Substitutions in a nanobody modelled against a bacterial DUF503 protein

The starting design is a nanobody that sits against a strand and an adjacent helix of its target, a bacterial DUF503 domain-containing protein. All structures and effects reported here come from computational prediction of the interface, not from measurement.

Target sequence: MSVSFSEEMNAGICRIKLHLSESQSLKDKRRIVKSIISRLRSQYNISIAEVDDQDLWQLITLGIACVSNQNHHVDETLSKVMSFIAKNYPELEIVDQDVEILSAP

Starting nanobody, numbered sequentially rather than by an antibody scheme: QVQLQESGGGLVQPGSSLRLSCAASGFLFGFLNMHWVRQAPGKGPEWVSIIRWEDGSTNYATSVKGRFSISRDNPSKTLYLQMNSLRPEDSAVYYCARGSDGFSVELLLRQGDYRGQGTQVTVSS

Backbone model:
Amino acid sequence: MSVSFSEEMNAGICRIKLHLSESQSLKDKRRIVKSIISRLRSQYNISIAEVDDQDLWQLITLGIACVSNQNHHVDETLSKVMSFIAKNYPELEIVDQDVEILSAP
Amino acid sequence: QVQLQESGGGLVQPGSSLRLSCAASGFLFGFLNMHWVRQAPGKGPEWVSIIRWEDGSTNYATSVKGRFSISRDNPSKTLYLQMNSLRPEDSAVYYCARGSDGFSVELLLRQGDYRGQGTQVTVSS
């Protein structure tokens, strides 16, 4: 007996830059970053980490990856992530983001 | 890769209208503020307008307020600039850009390094 895989594997890679206008210290930033990563990881099937600007107290750069067998699920997941950040962290502004969708073996 | 491509420019007479379009890809279009910027020959770039993604609010440079209208269509990932009552001083290459409300015009054009070629608007009698 063999299992045939007919579905495509798709990965979405997203980089998000956030500006934290009310932070006055690196300690405040790290607390917020830890909260964002923890909450997003618990609610969405994603890999997430701070990938740049660790030493800057007003900038947060997050990398996000997600995998699905359906292209629209990747886009939907990333859109929900953006909405979650905007609604739950009003002190942050999404100032940049880019997305790449990869079809892989 | 982020891509922005402007179109809709042309040569028109004063008082005419034009609608510019900007096709976007490589990012979640509905989750960034979008701007129009213009640059006349021999001059530095000039900020024209912003539309904000969260509430759809807009702002305009005083030189164009009341004559220009920015809008967006998220399903088609397209930004628009409706330009009415065009004047010779509106002649420029027009670019769309993405970025924060607080970005300088120079930063808007440098952000992401994916600026399109722009679309030429020429208003002459």
């Amino acid at each position: 007996m063999s299992v045939s895989f007919s579905e495509e594997m798709n990965a979405g890679i997203c980089r998000i830059k956030l500006h934290l206008s009310e932070s006055q210290s690196l300690k405040d930033k790290r607390r917020i970053v830890k909260s964002i990563i923890s909450r997003l990881r618990s609610q969405y099937n994603i890999s997430i980490a701070e990938v740049d600007d660790q030493d800057l107290w007003q900038l947060i750069t997050l990398g996000i990856a997600c995998v699905s067998n359906q292209n629209h699920h990747v886009d939907e997941t990333l859109s929900k992530v953006m909405s979650f950040i905007a609604k739950n962290y009003p002190e942050l502004e999404i100032v940049d983001q880019d997305v790449e969708i990869l079809s892989a073996p | 890769q982020v891509q922005l491509q402007e179109s809709g420019g042309g040569l028109v007479q004063p008082g005419s209208s034009l609608r510019l379009s900007c096709a976007a890809s490589g990012f979640l279009f509905g989750f960034l503020n979008m701007h129009w910027v213009r640059q006349a020959p021999g001059k530095g770039p000039e900020w024209v307008s912003i539309i904000r993604w969260e509430d759809g609010s807009t702002n305009y440079a005083t030189s164009v307020k009341g004559r220009f209208s920015i809008s967006r269509d998220n399903p088609s990932k397209t930004l628009y600039l409706q330009m009415n009552s065009l004047r010779p001083e509106d002649s420029a290459v027009y670019y769309c850009a993405r970025g924060s409300d607080g970005f300088s015009v120079e930063l808007l054009l440098r952000q992401g390094d994916y600026r399109g070629q722009g679309t030429q608007v020429t208003v002459s009698s």

In the binder's CDR1, Leu28 and Phe31 rest against the target helix around Met82, while Gly26, Phe27 and Leu32 follow the target strand between Ile94 and Val99. Trp53 of CDR2 covers target Ala86 and Ile94. In CDR3, Arg98 forms a salt bridge with target Asp96, and Ser100 and Gln111 hydrogen-bond to target Glu93 and Asp96, respectively. Each round alters the parent, the best binder so far, and is compared with it.

In round 1, Arg98 to Pro, Gly99 to Asn and Ser100 to Glu render the binder far less potent in prediction. The variant cannot be placed reliably. Proline cannot keep arginine's salt bridge, and Glu100 would face target Glu93 with a like charge, so both plausibly contribute.

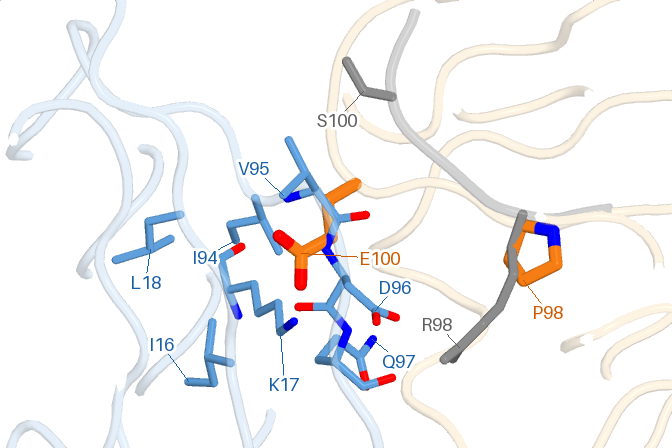
Ser100 to Glu and Arg98 to Pro overlaid on the parent's pose, with old side chains gray, new ones orange and target residues, including Val95 and Asp96, blue. The close-ups each come from a single predicted structure, whose polar contacts are dashed; the description keeps to bonds found in a majority of the models.

Round 2 combines Trp53 to Tyr with Gly102 to Leu, and the predicted effect is to improve binding. Tyr53 gives up target Ala86 but stays against Ile94 and hydrogen-bonds to its backbone, a role suited to a hydroxyl-bearing ring. Leu102 reaches target His19, where glycine made no lasting contact. Binder Phe31 also gains target Ile94, and binder Asn33 bonds to target Glu93. Both substitutions are carried forward.

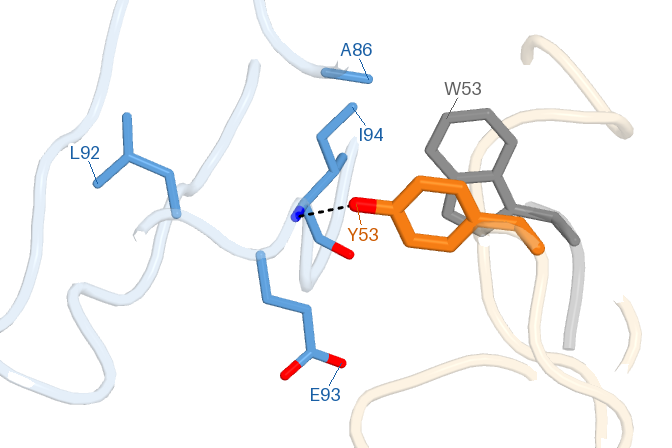
Trp53 to Tyr beside target Ala86, Glu93 and Ile94.

In round 3, Leu28 to Phe and Gly30 to Glu in CDR1, with Tyr53 to Trp in CDR2, greatly weaken modelled binding. Phe28 adds contact with target Ser79 and Gln97, and Glu30 grazes Ser79. However, Trp53 lacks the hydrogen bond to target Ile94, and binder Phe31 leaves that residue too, which may outweigh the gains.

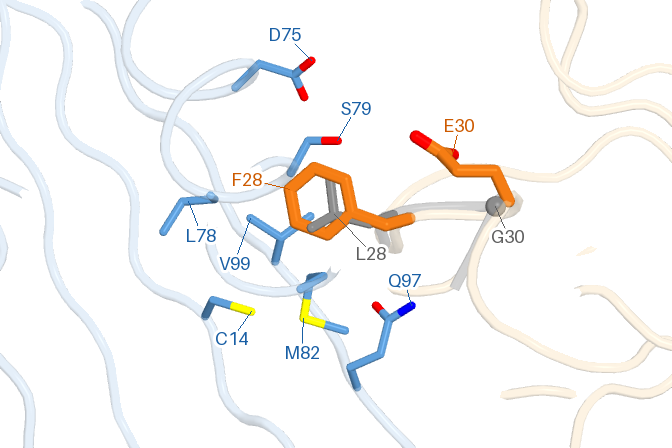
Leu28 to Phe and Gly30 to Glu near target Leu78, Ser79 and Met82.

There is reason to expect that Phe27 to Leu and Phe103 to Lys, in round 4, make binding much weaker. No dependable complex emerges. The parent's rings lie against target Gln97 and lightly against Val95, respectively, and a smaller or charged side chain may cover the strand less well.

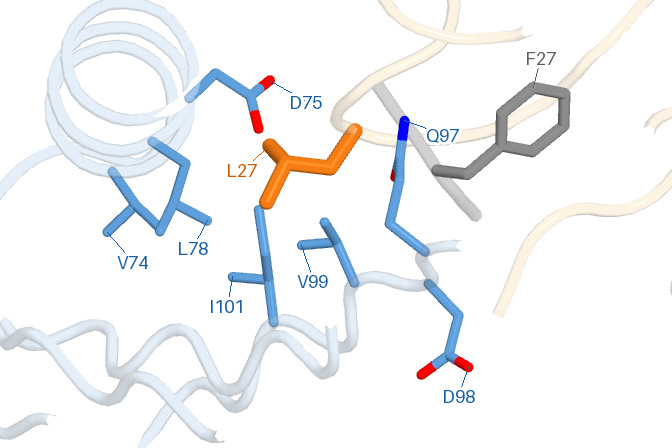
Phe27 to Leu overlaid on the parent's pose near target Gln97 and Val99.

For round 5, Leu28 to Ile with Tyr53 to Phe, the prediction is far worse, and the binder's position is uncertain. Phenylalanine lacks the hydroxyl for bonding to target Ile94, while isoleucine branches closer to the backbone and may fit poorly among target Leu78, Met82 and Val99.

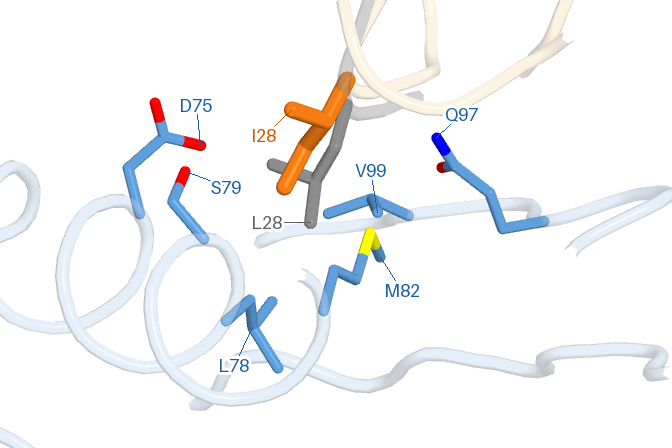
Leu28 to Ile among target Leu78, Met82 and Val99.

Once Phe31 to Val and Arg98 to Thr are introduced in round 6, the nanobody becomes a much weaker binder in the model, with no settled orientation. Both replacements are probably too short, valine to span target Ser79, Met82, Ser83 and Ile94, and uncharged threonine to reach target Asp96.

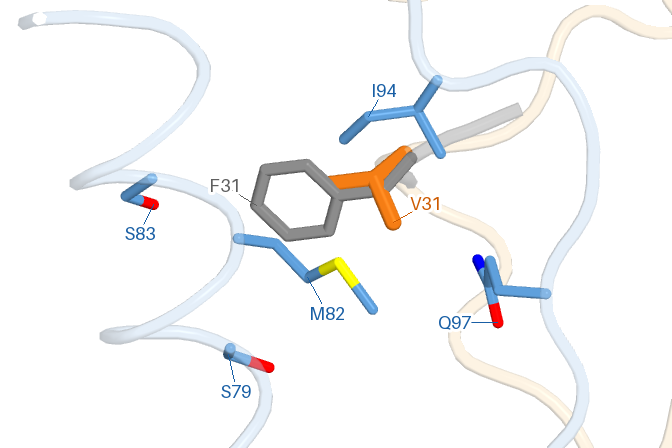
Phe31 to Val overlaid on the parent's pose near target Met82, Ser83 and Ile94.

In round 7, Gly26 to Thr and Leu28 to Ser leave the binder far less potent in prediction. Without a reliable structure the cause is inferred: serine withdraws hydrophobic bulk from target Leu78 and Met82, and threonine may strain the backbone that hydrogen-bonds to target Val99.

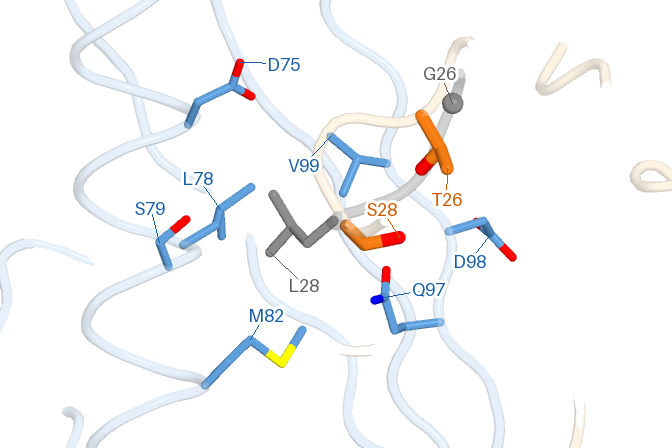
Leu28 to Ser and Gly26 to Thr overlaid on the parent's pose near target Leu78, Met82 and Val99.

What Gly26 to Ala, Phe27 to Tyr and Phe31 to Thr do in round 8 is sharply reduce predicted binding. The interface is unresolved. Small, polar threonine seems a poor replacement for a ring on target Met82, although the other substitutions could disturb contacts with target Gln97 and Val99.

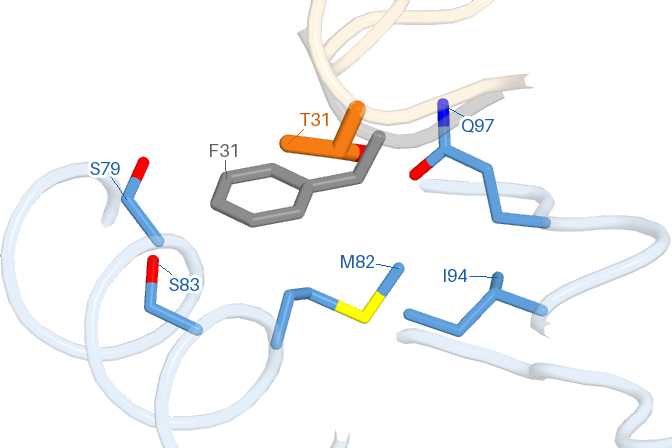
Phe31 to Thr beside target Met82, Ser83 and Ile94.

In round 9, Leu28 to Phe and the CDR2 pair Tyr53 to Trp and Glu54 to Gln severely weaken computed binding. No trustworthy pose results. Glu54 only brushes target Leu92 and Glu93 in the parent, so losing tyrosine's bond to target Ile94 is a likelier cause, though it is not isolated.

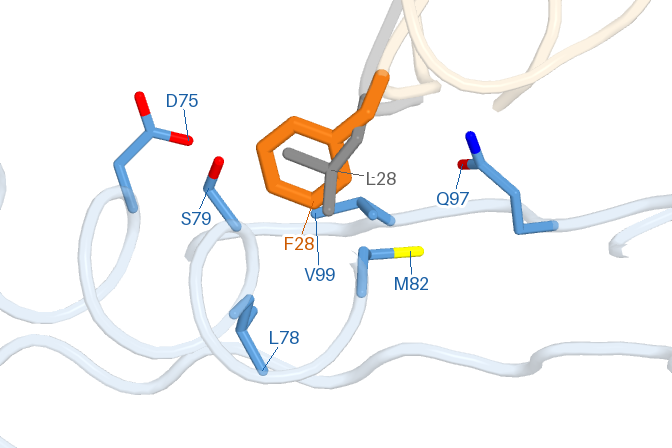
Leu28 to Phe near target Leu78, Met82 and Val99.

Leu32 to Asn and Gln111 to Arg, in round 10, are expected to make binding far weaker. The variant finds no clear seat. Gln111 has no persistent contact in this parent, whereas Leu32 lies along target residues Ile94 to Gln97, a partly nonpolar surface that probably suits an amide less.

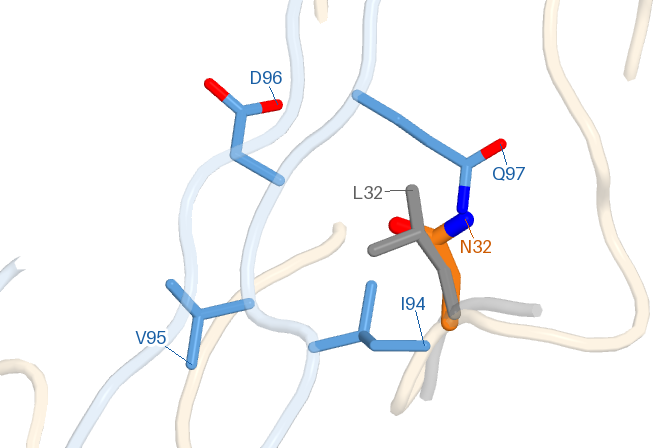
Leu32 to Asn along target Ile94, Val95, Asp96 and Gln97.

For round 11, Tyr53 to Trp with Gly99 to Ala, the computed verdict is much worse, with no convincing placement. The tyrosine hydroxyl is again absent, and alanine may crowd a loop that passes close to target Val95.

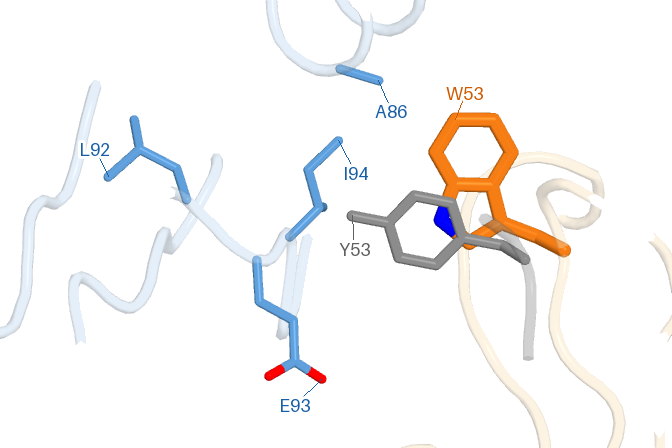
Tyr53 to Trp beside target Ala86 and Ile94.

Once round 12 introduces Leu28 to Phe, Gln111 to Asn and Asp113 to Lys, the nanobody is predicted to bind more tightly. Lys113 forms salt bridges with target Asp96 and Asp98, acids that aspartate would tend to repel. Phe28 keeps leucine's contacts and adds target Ser79 and Gln97, although binder Gly26 loses its backbone bond to target Val99. Position 111 remains unengaged. The charge reversal is a plausible but unproven source of the gain, and all three substitutions enter the parent.

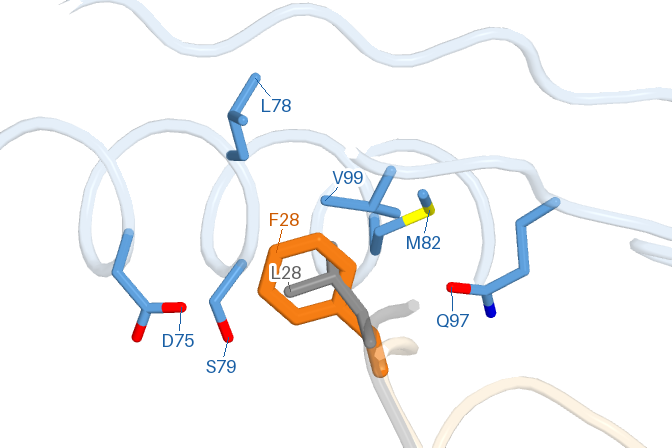
Leu28 to Phe among target Leu78, Ser79, Met82, Gln97 and Val99.

In round 13, Phe28 to Leu and Tyr53 to Trp render the binder less potent in the model. Binder Gly26 regains its backbone bond, but leucine covers less of the target. Target Ile94 also loses the tyrosine hydrogen bond and its contacts with binder Phe31 and Leu32, suggesting that the reverted residues had helped to seat CDR1.

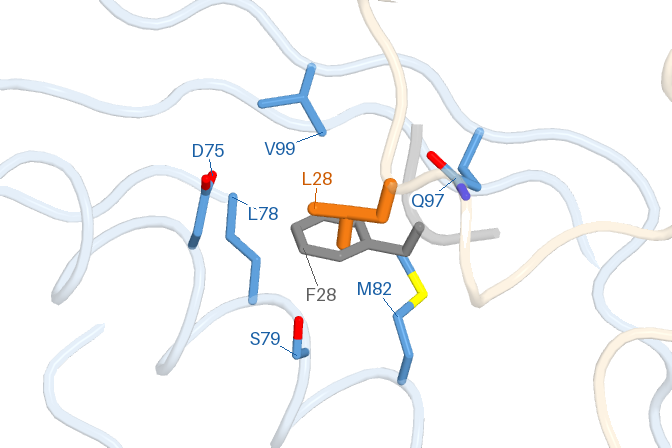
Phe28 to Leu near target Leu78, Ser79 and Met82.

The effect of Phe31 to Leu and Leu32 to Val, in round 14, is to reduce predicted binding greatly. Leu31 retains target Met82 and Ile94 but not Ser83 or Ala86, and the shorter Val32 merely skims target Gln97. New contacts, including a salt bridge from binder Arg98 to target Asp98, apparently cannot offset the lost packing.

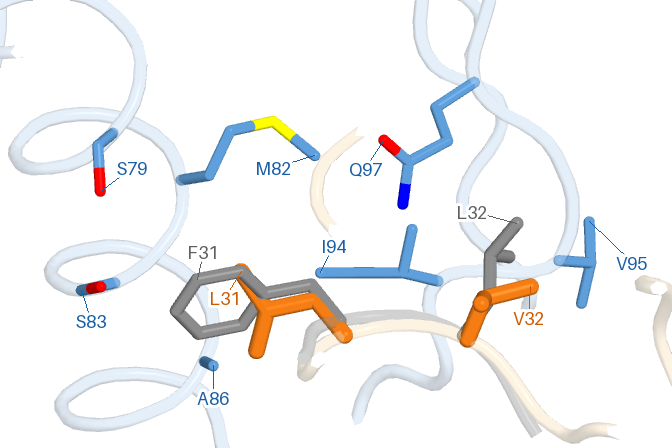
Phe31 to Leu and Leu32 to Val near target Met82, Ala86, Ile94 and Gln97.

In round 15, Tyr53 to Gly and Glu54 to Thr in CDR2, with Phe103 to Tyr in CDR3, weaken modelled binding by a wide margin. The arrangement is uncertain. Glu54 and Phe103 are peripheral in the parent, so removing the tyrosine side chain from target Ile94 is the likeliest explanation.

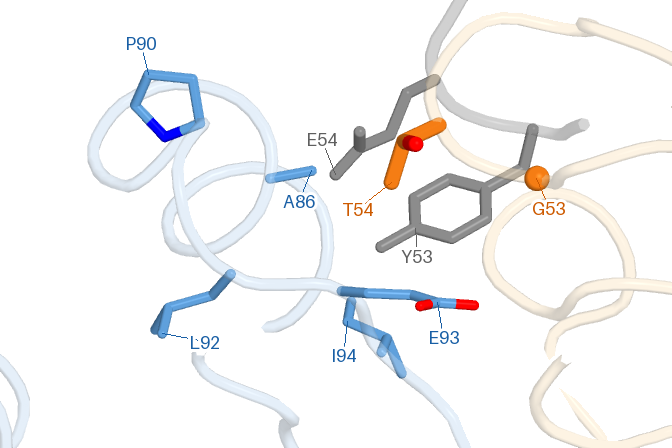
Tyr53 to Gly and Glu54 to Thr near target Pro90, Leu92, Glu93 and Ile94.

There is reason to expect much weaker binding from Gly26 to Gln, Leu32 to Gly and Tyr114 to Arg in round 16. No reliable complex forms in the model. Glycine removes leucine's packing along the strand and may loosen CDR1, while arginine may not reproduce the hydrogen bond from Tyr114 to target Asp96.

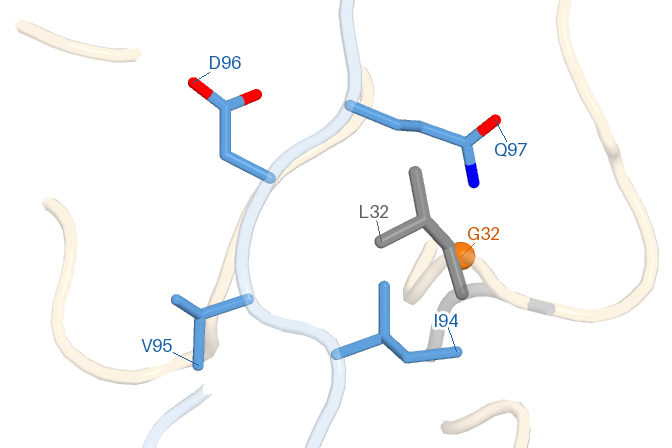
Leu32 to Gly along target residues Ile94 to Gln97.

For round 17, Phe31 to Leu with Leu102 to Gln, the prediction is worse. Leu31 stays on target Met82 but loses Ser83, Ala86 and Ile94, and polar Gln102 scarcely reaches target His19. Binder Leu32 also leaves target Asp96, consistent with generally looser packing.

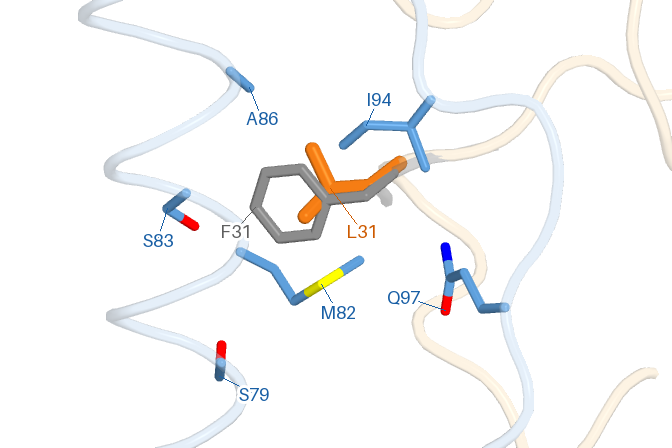
Phe31 to Leu beside target Met82, Ser83, Ala86 and Ile94.

With Gly30 to Glu and Arg110 to Asn in place in round 18, the nanobody becomes a tighter binder in prediction. Glu30 only grazes target Ser79, and position 110 has no lasting contact before or after. Binder Tyr114 now packs against target Asp96, but the contacts do not clearly explain the gain. Both substitutions are kept.

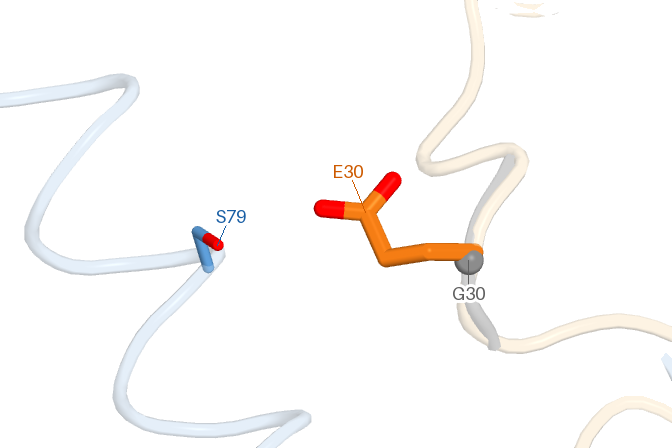
Gly30 to Glu beside target Ser79.

In round 19, Phe28 to Thr and Leu32 to Gly render the binder far less potent in the model, with no well-defined pose. The pair probably strips CDR1 of its hydrophobic hold on both the target helix, at Leu78 and Met82, and the neighboring strand.

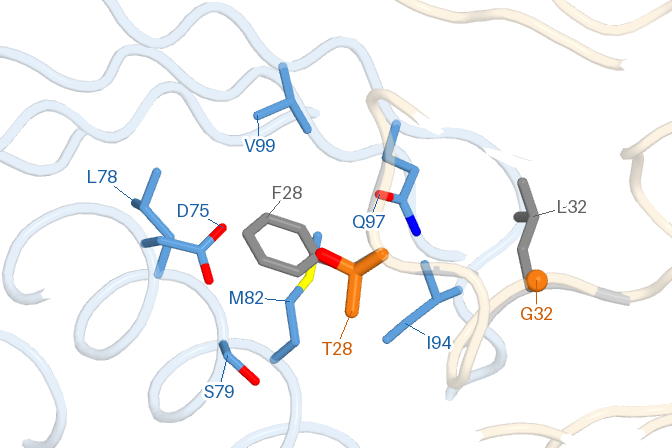
Phe28 to Thr and Leu32 to Gly overlaid on the parent's pose near target Leu78, Met82 and Ile94.

The best design is that of round 18, which has a confidently modelled interface and is predicted to bind far better than the start. Its new residues are Phe28, Glu30, Tyr53, Leu102, Asn110, Asn111 and Lys113.

Final sequence: QVQLQESGGGLVQPGSSLRLSCAASGFFFEFLNMHWVRQAPGKGPEWVSIIRYEDGSTNYATSVKGRFSISRDNPSKTLYLQMNSLRPEDSAVYYCARGSDLFSVELLLNNGKYRGQGTQVTVSS

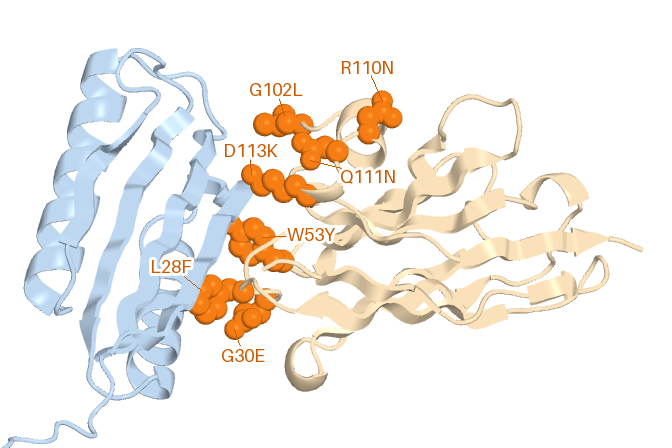
The final complex, with the target pale blue, the binder pale orange and side chains that differ from the start as orange spheres.

The predictions favor large hydrophobic side chains where the target's helix meets its strand: phenylalanine or leucine at binder position 28 against target Leu78, Met82 and Val99, Phe31 across the helix to target Ile94, and Leu32 along the strand. They also favor tyrosine at binder position 53, which both packs against target Ile94 and bonds to its backbone. The target's acidic Asp96 and Asp98 suit the binder's positive Arg98 and Lys113, supported by Tyr114, while binder Asn33 and Ser100 bond to target Glu93 and binder Leu102 covers target His19.

The predictions disfavor small or polar residues at binder positions 28, 31 and 32, any tested replacement of Tyr53, and loss of Arg98. Because substitutions were tried in groups, these preferences rest on recurring patterns and modelled contacts rather than on isolated effects.